# Refining a minibinder against an archaeal gamma carbonic anhydrase family protein

The target is a gamma carbonic anhydrase family protein from Archaea.

Target sequence: MVIEEYLGKKPKIADKVYIHPTAYVIGDVSIGEFSSLWHYVVVRGDNDSIEIGRETNIQENSTIHTDIGYKVIIGDRVSIGHNAVIHGAKISSNVIIGMGAILLNGSEVGEYSIIGAGAVVTQGTKIPPYSIAVGVPAKVIRKVSEEEIKLISENAEEYLKHVRRFLKIE

Starting binder: MERIIRLAREFLSERGITNIELDDAHFDEENQQYIVVLVDKERGRLYAVFLDKEGNVKELIEMVYPIGSQ

Backbone model:
């Protein structure tokens, strides 16, 4: 794994965080406990800060990056699917970002929402809490169901089990 | 709303999509349109059909189902 300082700012990584050796974390980045960064993830906090909460998983080949004035804030128990791009966006806790999704500068995703695979949340778009949004550009198509709320929790829990296993705790 | 759902099903049927269940249907006040969501659980597909107030289909979005599959 590469954990690199940039312009005097070094990543602040909590205890019990799993970072795969192929992941690259640079600059003004904070990562909360039990979060995980999988194969070939890049988290680059050079233009502005990146905050990642607790029990959040960032899956293979995903990129987290900022522009000046467009920090990234990712809450707790967020699942970010493979090959996603989170660029200058804010993601509340308990969200699923589908594989291949792209979140552009100034976009926001409310809690307990699901962004469909391959969706593009365009600049400044605000997805309300408890929403399913899909497509390019992403559009809210309905509210999340009780089963989908459970799916969000189950995905986060599954990755928490992986973190414990790889870190050899409980 | 029964008429709108029937129109959405007919639109999909014309495209060979018939093994579907109703997931959600509502009127979007903000965009002044109907949204009908239908799912094919066997194939793992979701269809969001957007209709104007007259019942004309304006857009179709397809994606994987269940939503949130990784």
């Amino acid at each position: 794994m590469v954990i690199e300082e940039y312009l005097g700012k070094k990543p602040k990584i909590a205890d019990k965080v799993y970072i795969h050796p192929t992941a690259y974390v640079i600059g003004d980045v904070s990562i909360g406990e039990f979060s995980s960064l999988w194969h070939y993830v890049v988290v680059r906090g050079d233009n502005d800060s990146i905050e990642i909460g607790r029990e959040t998983n960032i899956q293979e080949n995903s990129t987290i990056h900022t522009d000046i004035g467009y920090k990234v804030i990712i809450g707790d128990r967020v699942s970010i699917g493979h090959n996603a791009v989170i660029h200058g966006a804010k993601i509340s806790s308990n969200v699923i970002i589908g594989m291949g999704a792209i979140l552009l500068n100034g976009s926001e995703v409310g809690e307990y929402s699901i962004i469909g695979a391959g969706a593009v949340v365009t600049q400044g778009t605000k997805i309300p809490p408890y929403s399913i949004a899909v497509g390019v550009p992403a559009k809210v198509i309905r509210k999340v169901s009780e089963e989908e709320i459970k799916l969000i929790s189950e995905n986060a829990e599954e990755y928490l089990k992986h973190v414990r296993r790889f870190l050899k705790i409980e | 709303m029964e008429r709108i759902i029937r129109l959405a099903r007919e639109f999909l049927s014309e495209r060979g999509i018939t093994n579907i269940e109703l997931d959600d249907a509502h009127f979007d006040e903000e965009n002044q349109q109907y949204i009908v969501v239908l799912v094919d659980k066997e194939r793992g597909r979701l269809y969001a059909v957007f209709l104007d107030k007259e019942g004309n289909v304006k857009e179709l979005i397809e994606m994987v189902y269940p939503i949130g599959s990784q």

Every structure and outcome here is a computed prediction, and none has been checked by experiment.

## The binder's sheet and C-terminal tail

Q: What happens when the starting binder takes I to A at position 35, E to K at position 59 and I to M at position 67?

A: Predicted affinity falls sharply, so the start remains the working design. There, I35 on strand 2 touches target I141, E59 on strand 4 forms a salt bridge with target K139, and I67 in the tail meets target I114 and I132. The candidate cannot be placed reliably. Lost packing and repulsion between lysines are both plausible causes.

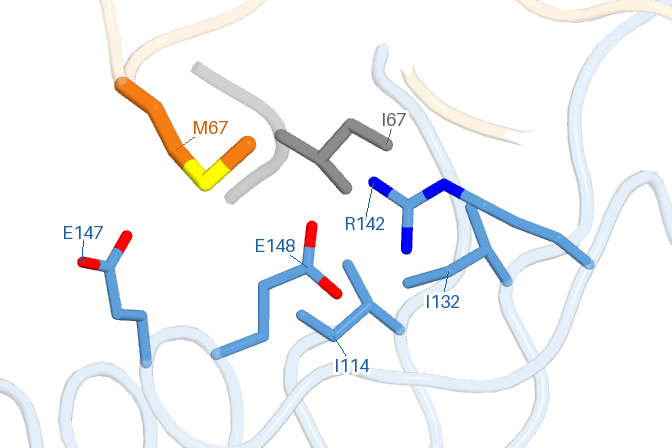
I to M at position 67, overlaid on the earlier pose, with the old side chain gray, the new one orange and target residues, including I114 and I132, blue. Here and below, any dashes link polar atoms that lie close in one sampled model; the discussion ignores those that don't recur across predictions.

Q: How does the binder fare with V to S at position 64 and Q to L at position 70?

A: Predicted binding is improved, and both changes are kept. At the tail's tip, Q70 donates or accepts a hydrogen bond with target Q59, whereas L70 rests against target I96 and G98. Position 64 makes no lasting contact either way, so nonpolar packing by leucine is the likelier explanation, though it is not isolated.

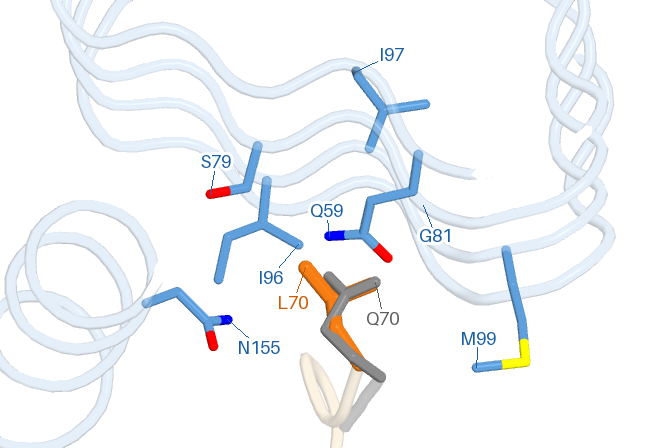
Q to L at position 70, near target Q59, S79 and I96.

Q: What about I to V at position 20, K to T at position 58 and Y to W at position 65?

A: Predicted affinity rises, and all three join the working design. Positions 20 and 65 lie in loops and 58 on strand 4. None steadily touches the target before or after, so the contacts do not explain the gain.

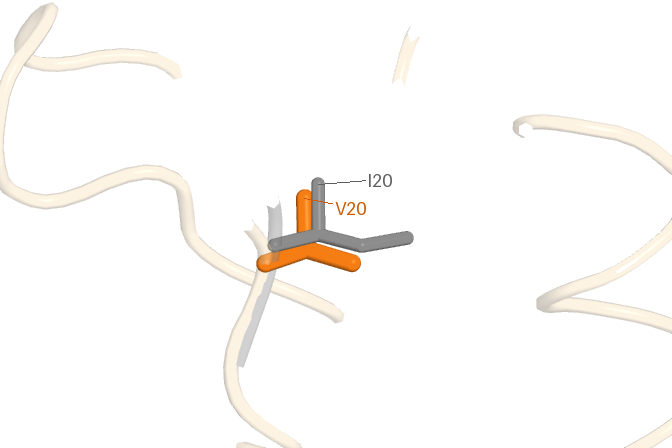
I to V at position 20, with no target residue near enough to show.

Q: What follows from D to L at position 23 with L to K at position 70?

A: The pair is expected to reduce affinity greatly and is dropped. No dependable complex emerges. On strand 1, leucine cannot keep the salt bridge from D23 to target R142, while lysine brings charge to where L70 lies against target S79 and I96. Either could be costly.

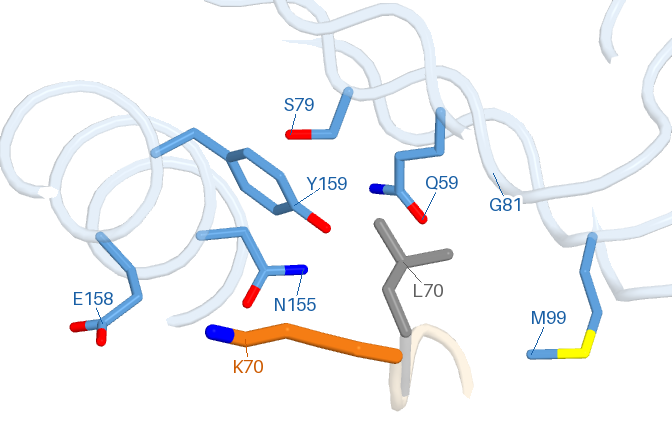
L to K at position 70, near target Q59, S79 and M99.

Q: Suppose the changes are L to G at position 46, A to E at position 48 and L to F at position 70?

A: Predicted binding is much reduced, and the candidate, whose placement is uncertain, is discarded. On strand 3 of the working design, A48 sits against target I141 and L46 grazes it. Removing one side chain and charging the other probably suits that hydrophobic residue poorly, although the ring replacing L70 may also matter.

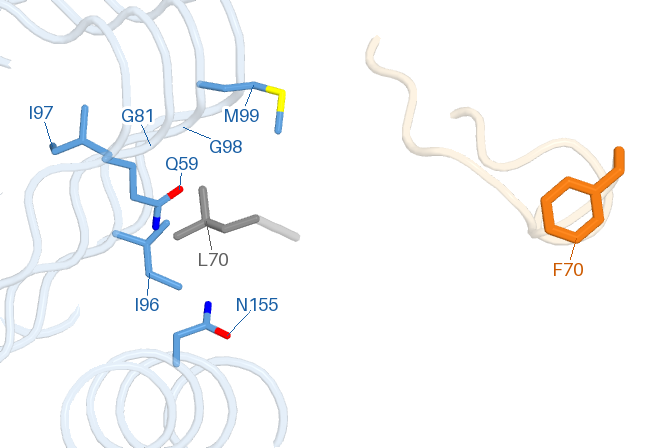
L to F at position 70, overlaid on the earlier pose near target I96, G98 and M99.

## The strands facing target V134, K139 and I141

Q: What does F to Y at position 50 do on its own?

A: Predicted affinity falls steeply, so F50 stays. This strand 3 ring lies against target K139 and I141, and with tyrosine there is no trustworthy bound arrangement. The only addition is a hydroxyl, which may crowd the site or be buried without a hydrogen-bond partner.

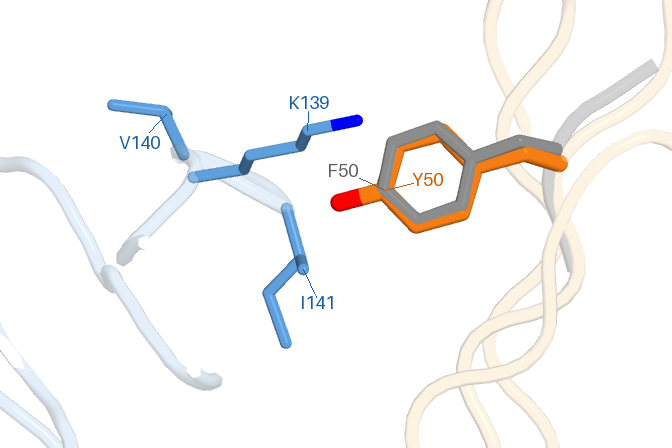
F to Y at position 50, beside target K139, V140 and I141.

Q: And M to S at position 63?

A: This change is expected to enhance affinity greatly and is carried forward. On strand 4, methionine touches target G116 and V134. Serine keeps only V134, while binder I61 gains contact with target K139. The shorter side chain may let the strand settle more comfortably against the target.

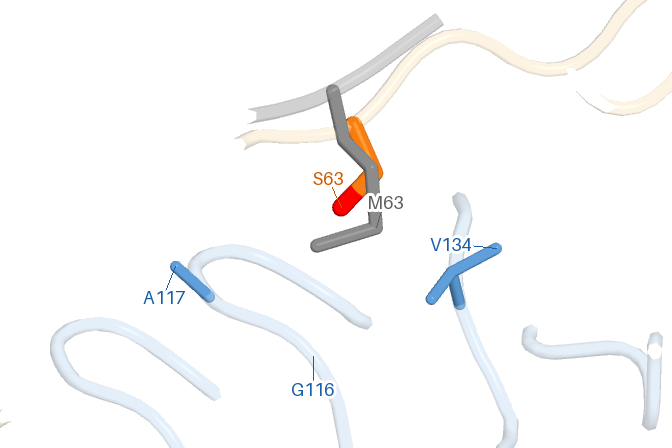
M to S at position 63, near target G116, A117 and V134.

Q: How do I to E at position 35 and L to M at position 46 compare with the working design?

A: Predicted binding is strongly reduced, and neither is kept. Whereas I35 fits against target I141, E35 only brushes target V140, I141 and R142. M46 retains target I141 and also reaches V134. A carboxylate in place of hydrophobic packing is the likelier culprit, but the changes are not separated.

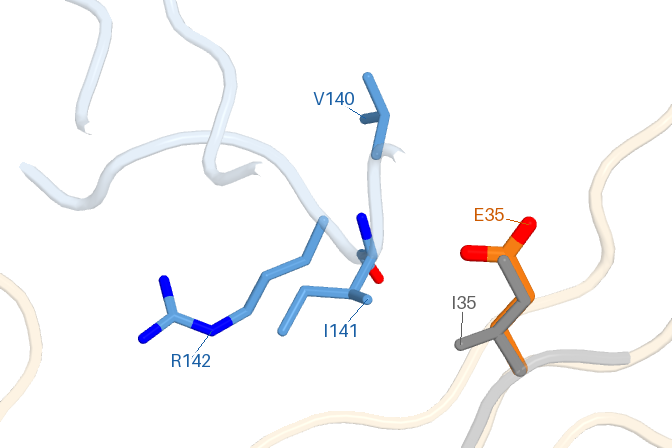
I to E at position 35, beside target V140, I141 and R142.

Q: What comes of I to L at position 35, F to W at position 50 and S to V at position 63?

A: There is a large fall in predicted affinity, and the candidate is set aside. L35 still meets target I141 and V63 target V134, but W50 keeps target K139 without I141. Binder I61 gains target G135, while binder H26, A48 and E59 lose their packing against target R142, I141 and K139, respectively. The altered shapes may shift how the whole sheet sits.

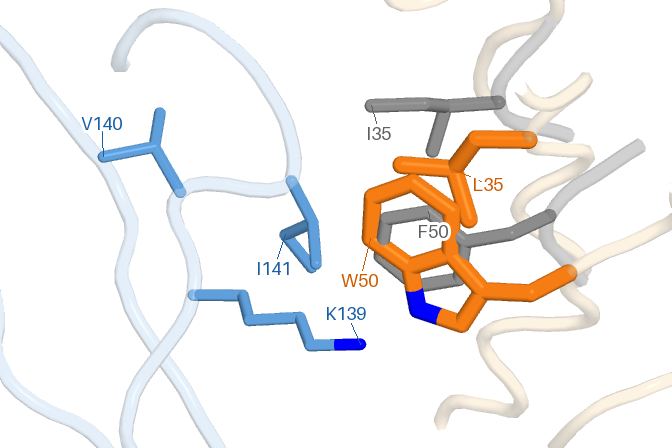
F to W at position 50 and I to L at position 35, with target K139, V140 and I141.

Q: Where do E to D at position 59 and I to P at position 61 lead?

A: Predicted binding is essentially unchanged, and the working design stands. D59 preserves the salt bridge to target K139, though not glutamate's additional packing. P61, like isoleucine, touches target V134 and K139. Proline often disrupts strands, but the retained contacts may explain the tolerance here.

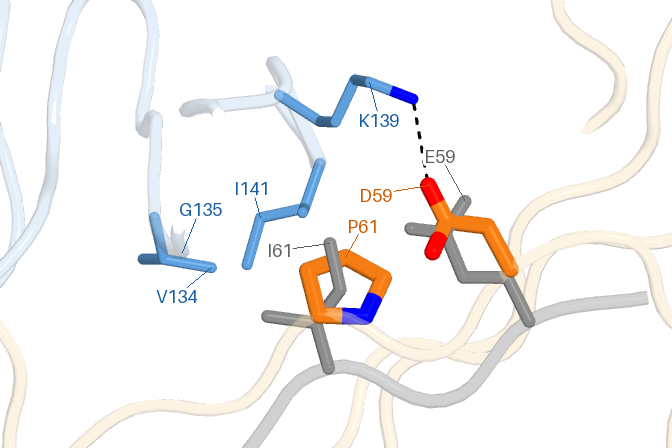
I to P at position 61 and E to D at position 59, near target V134 and K139.

## Around target R142, I141 and I114

Q: What is the effect of D to E at position 24, L to D at position 46 and I to K at position 67?

A: Predicted affinity falls a long way, and all three are dropped. In the working design, D24 touches target R142, L46 target I141, and I67 target I114 and I132. The candidate has no reliable placement, possibly because two hydrophobic residues facing isoleucines have become charged, and charges are costly to remove from water.

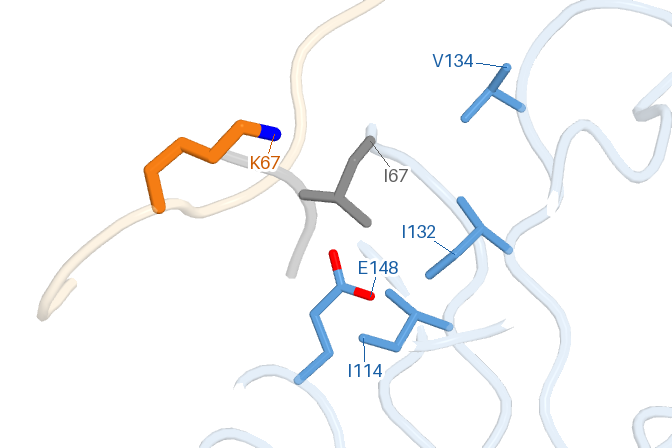
I to K at position 67, overlaid on the earlier pose near target I114 and I132.

Q: How about D to Q at position 23, E to R at position 59 and I to G at position 67?

A: Together they are expected to reduce affinity severely, and none is adopted. The bound arrangement is uncertain. The acids that pair with target R142 and K139 are gone, as is the side chain covering target I114 and I132, so the loss cannot be assigned to one change.

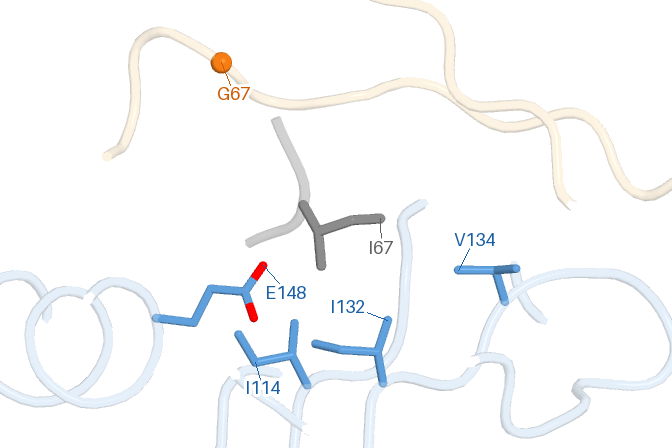
I to G at position 67, overlaid on the earlier pose near target I114, I132 and V134.

Q: What does D to Y at position 24 do alone?

A: Predicted binding is reduced, so D24 remains. Both side chains lie against target R142, and the contacts alone do not explain the difference. Aspartate may offer a general attraction to the positive arginine that neutral tyrosine lacks.

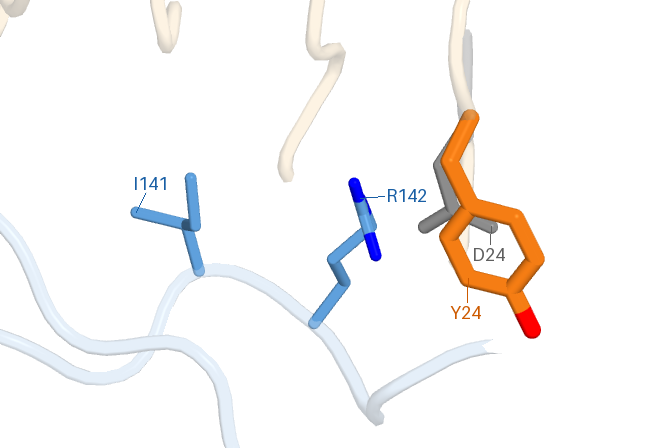
D to Y at position 24, beside target I141 and R142.

Q: What happens with V to L at position 37, A to I at position 48 and G to W at position 68?

A: Predicted affinity falls heavily, and the candidate is discarded. L37 and I48 still touch target I141, with L37 adding R142. W68 rests against target I96, I114 and L151, which glycine only skims. Binder I67 gains a backbone hydrogen bond to target A117, and L70 reaches target N155. However, D23 loses its salt bridge, L46 loses target I141 and I61 loses target V134. The added bulk seems to create contacts at the expense of more useful ones.

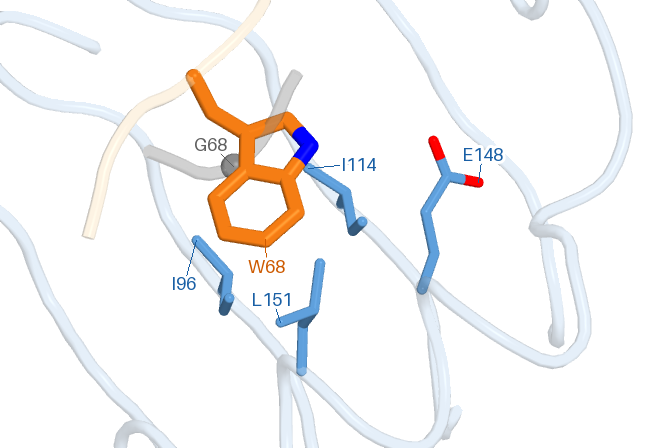
G to W at position 68, among target I96, I114 and L151.

Q: How does A to L at position 48 fare alongside E to R at position 59?

A: Predicted binding is greatly reduced, so both are left behind. No convincing complex is modelled. Leucine may overfill the space where A48 meets target I141, and arginine replaces the salt-bridge partner of target K139 with a like charge.

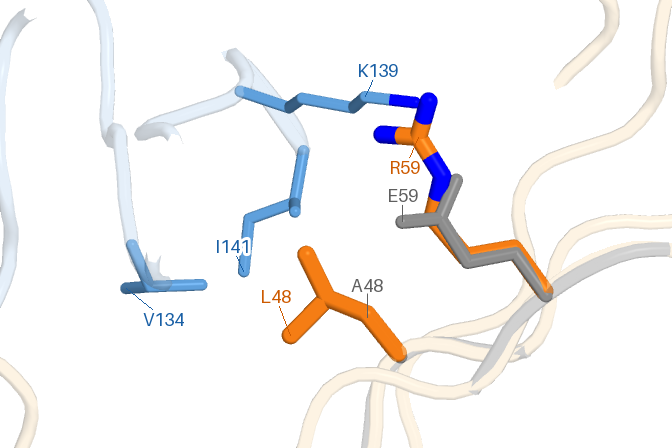
E to R at position 59 and A to L at position 48, overlaid on the earlier pose near target K139 and I141.

Q: And D to F at position 23 with A to R at position 48?

A: This pair is expected to reduce affinity sharply and is not kept. The binder's placement becomes unreliable. Phenylalanine cannot form the salt bridge to target R142, and a long, charged arginine is probably a poor replacement for alanine against target I141.

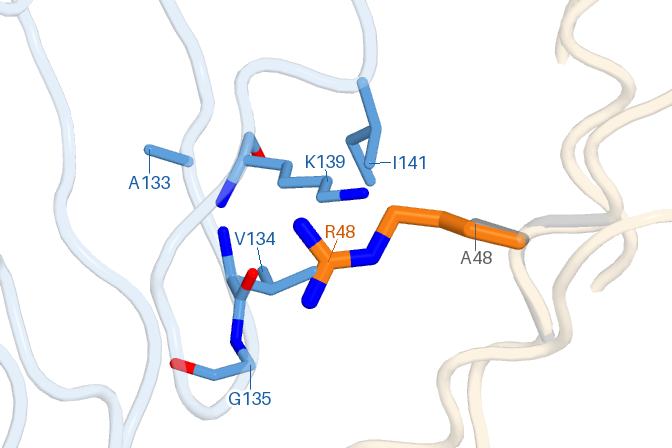
A to R at position 48, overlaid on the earlier pose near target V134, K139 and I141.

## The tail near target I96 and the face of the sheet

Q: What results from H to F at position 26, G to V at position 68 and L to F at position 70?

A: Predicted affinity falls steeply, leaving the working design as it is. F26 adds target I141 to histidine's contact with R142, and V68 settles against target I96 and I114. F70 keeps target I96 but trades S79 and G98 for L151 and N155. Binder I67 loses target I114 while gaining V134 and a backbone hydrogen bond to A117. The tail may be pushed into a less favorable position, though F26 could also contribute.

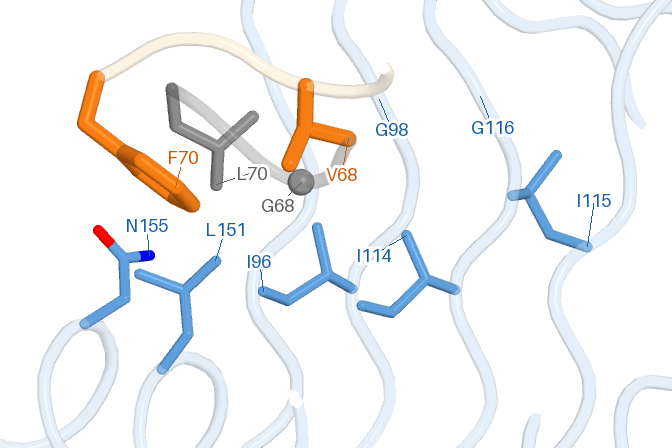
L to F at position 70 and G to V at position 68, near target I96, I114, L151 and N155.

Q: What about I to V at position 61 by itself?

A: Predicted binding stays about the same, and I61 is retained. Valine keeps the contact with target V134 but no longer reaches K139, suggesting that this reach contributes little.

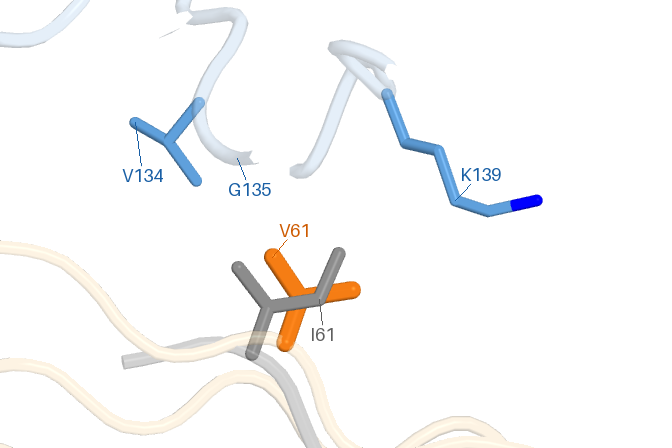
I to V at position 61, beside target V134, G135 and K139.

Q: How does the binder respond to I to L at position 35 with E to D at position 59?

A: Predicted affinity falls, and neither change is adopted. L35 still touches target I141, and D59 keeps the salt bridge to target K139 but loses the packing. Since D59 is tolerated alongside P61, leucine's different branching is the likelier cause, though it is never tested alone.

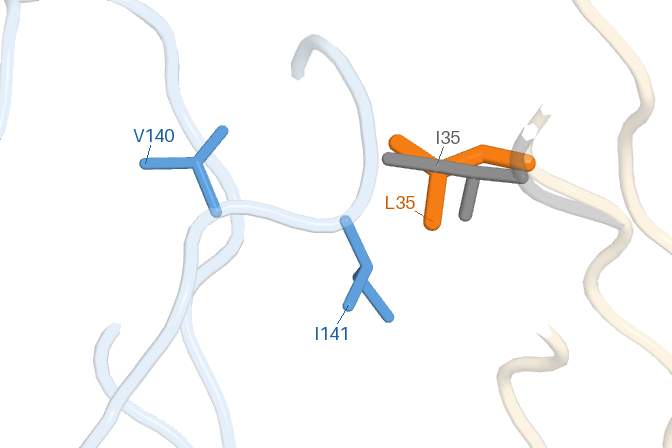
I to L at position 35, beside target V140 and I141.

## The whole interface

The best design combines I to V at position 20, K to T at position 58, M to S at position 63, V to S at position 64, Y to W at position 65 and Q to L at position 70. Its predicted binding is greatly improved over the start, and its interface is modelled with confidence.

Final binder: MERIIRLAREFLSERGITNVELDDAHFDEENQQYIVVLVDKERGRLYAVFLDKEGNVTELIESSWPIGSL

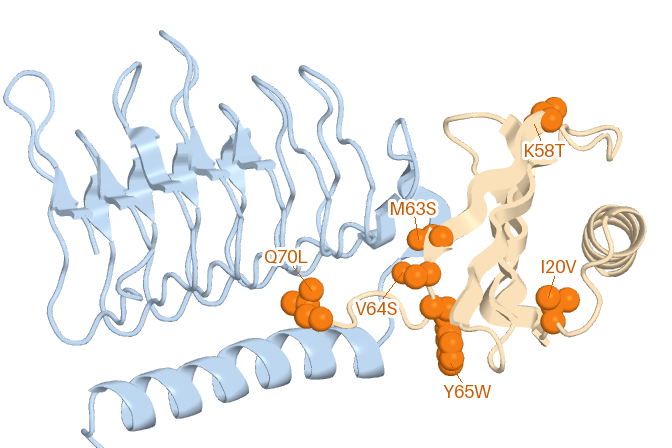
The final complex, with the target pale blue, the binder pale orange and side chains that differ from the start as orange spheres.

The predictions favor a closely fitted hydrophobic patch around target I141, made by binder I35, V37, L46, A48 and F50. Candidates that add charge or bulk here fare poorly, although most carry several changes. At position 50, even an added hydroxyl sharply reduces predicted affinity.

Beside that patch, they favor acids facing the target's basic residues: D23 and D24, with neighboring H26, at target R142, and glutamate or possibly aspartate at position 59 for target K139. Near target V134, position 61 accepts isoleucine or valine, while small serine is strongly preferred to methionine at position 63.

In the tail, the favored arrangement has hydrophobic I67 against target I114 and I132, glycine at position 68, and L70 against target S79, I96 and G98. The predictions argue against charging these nonpolar positions, removing the salt-bridging acids, or enlarging side chains to win new contacts at the cost of the existing fit.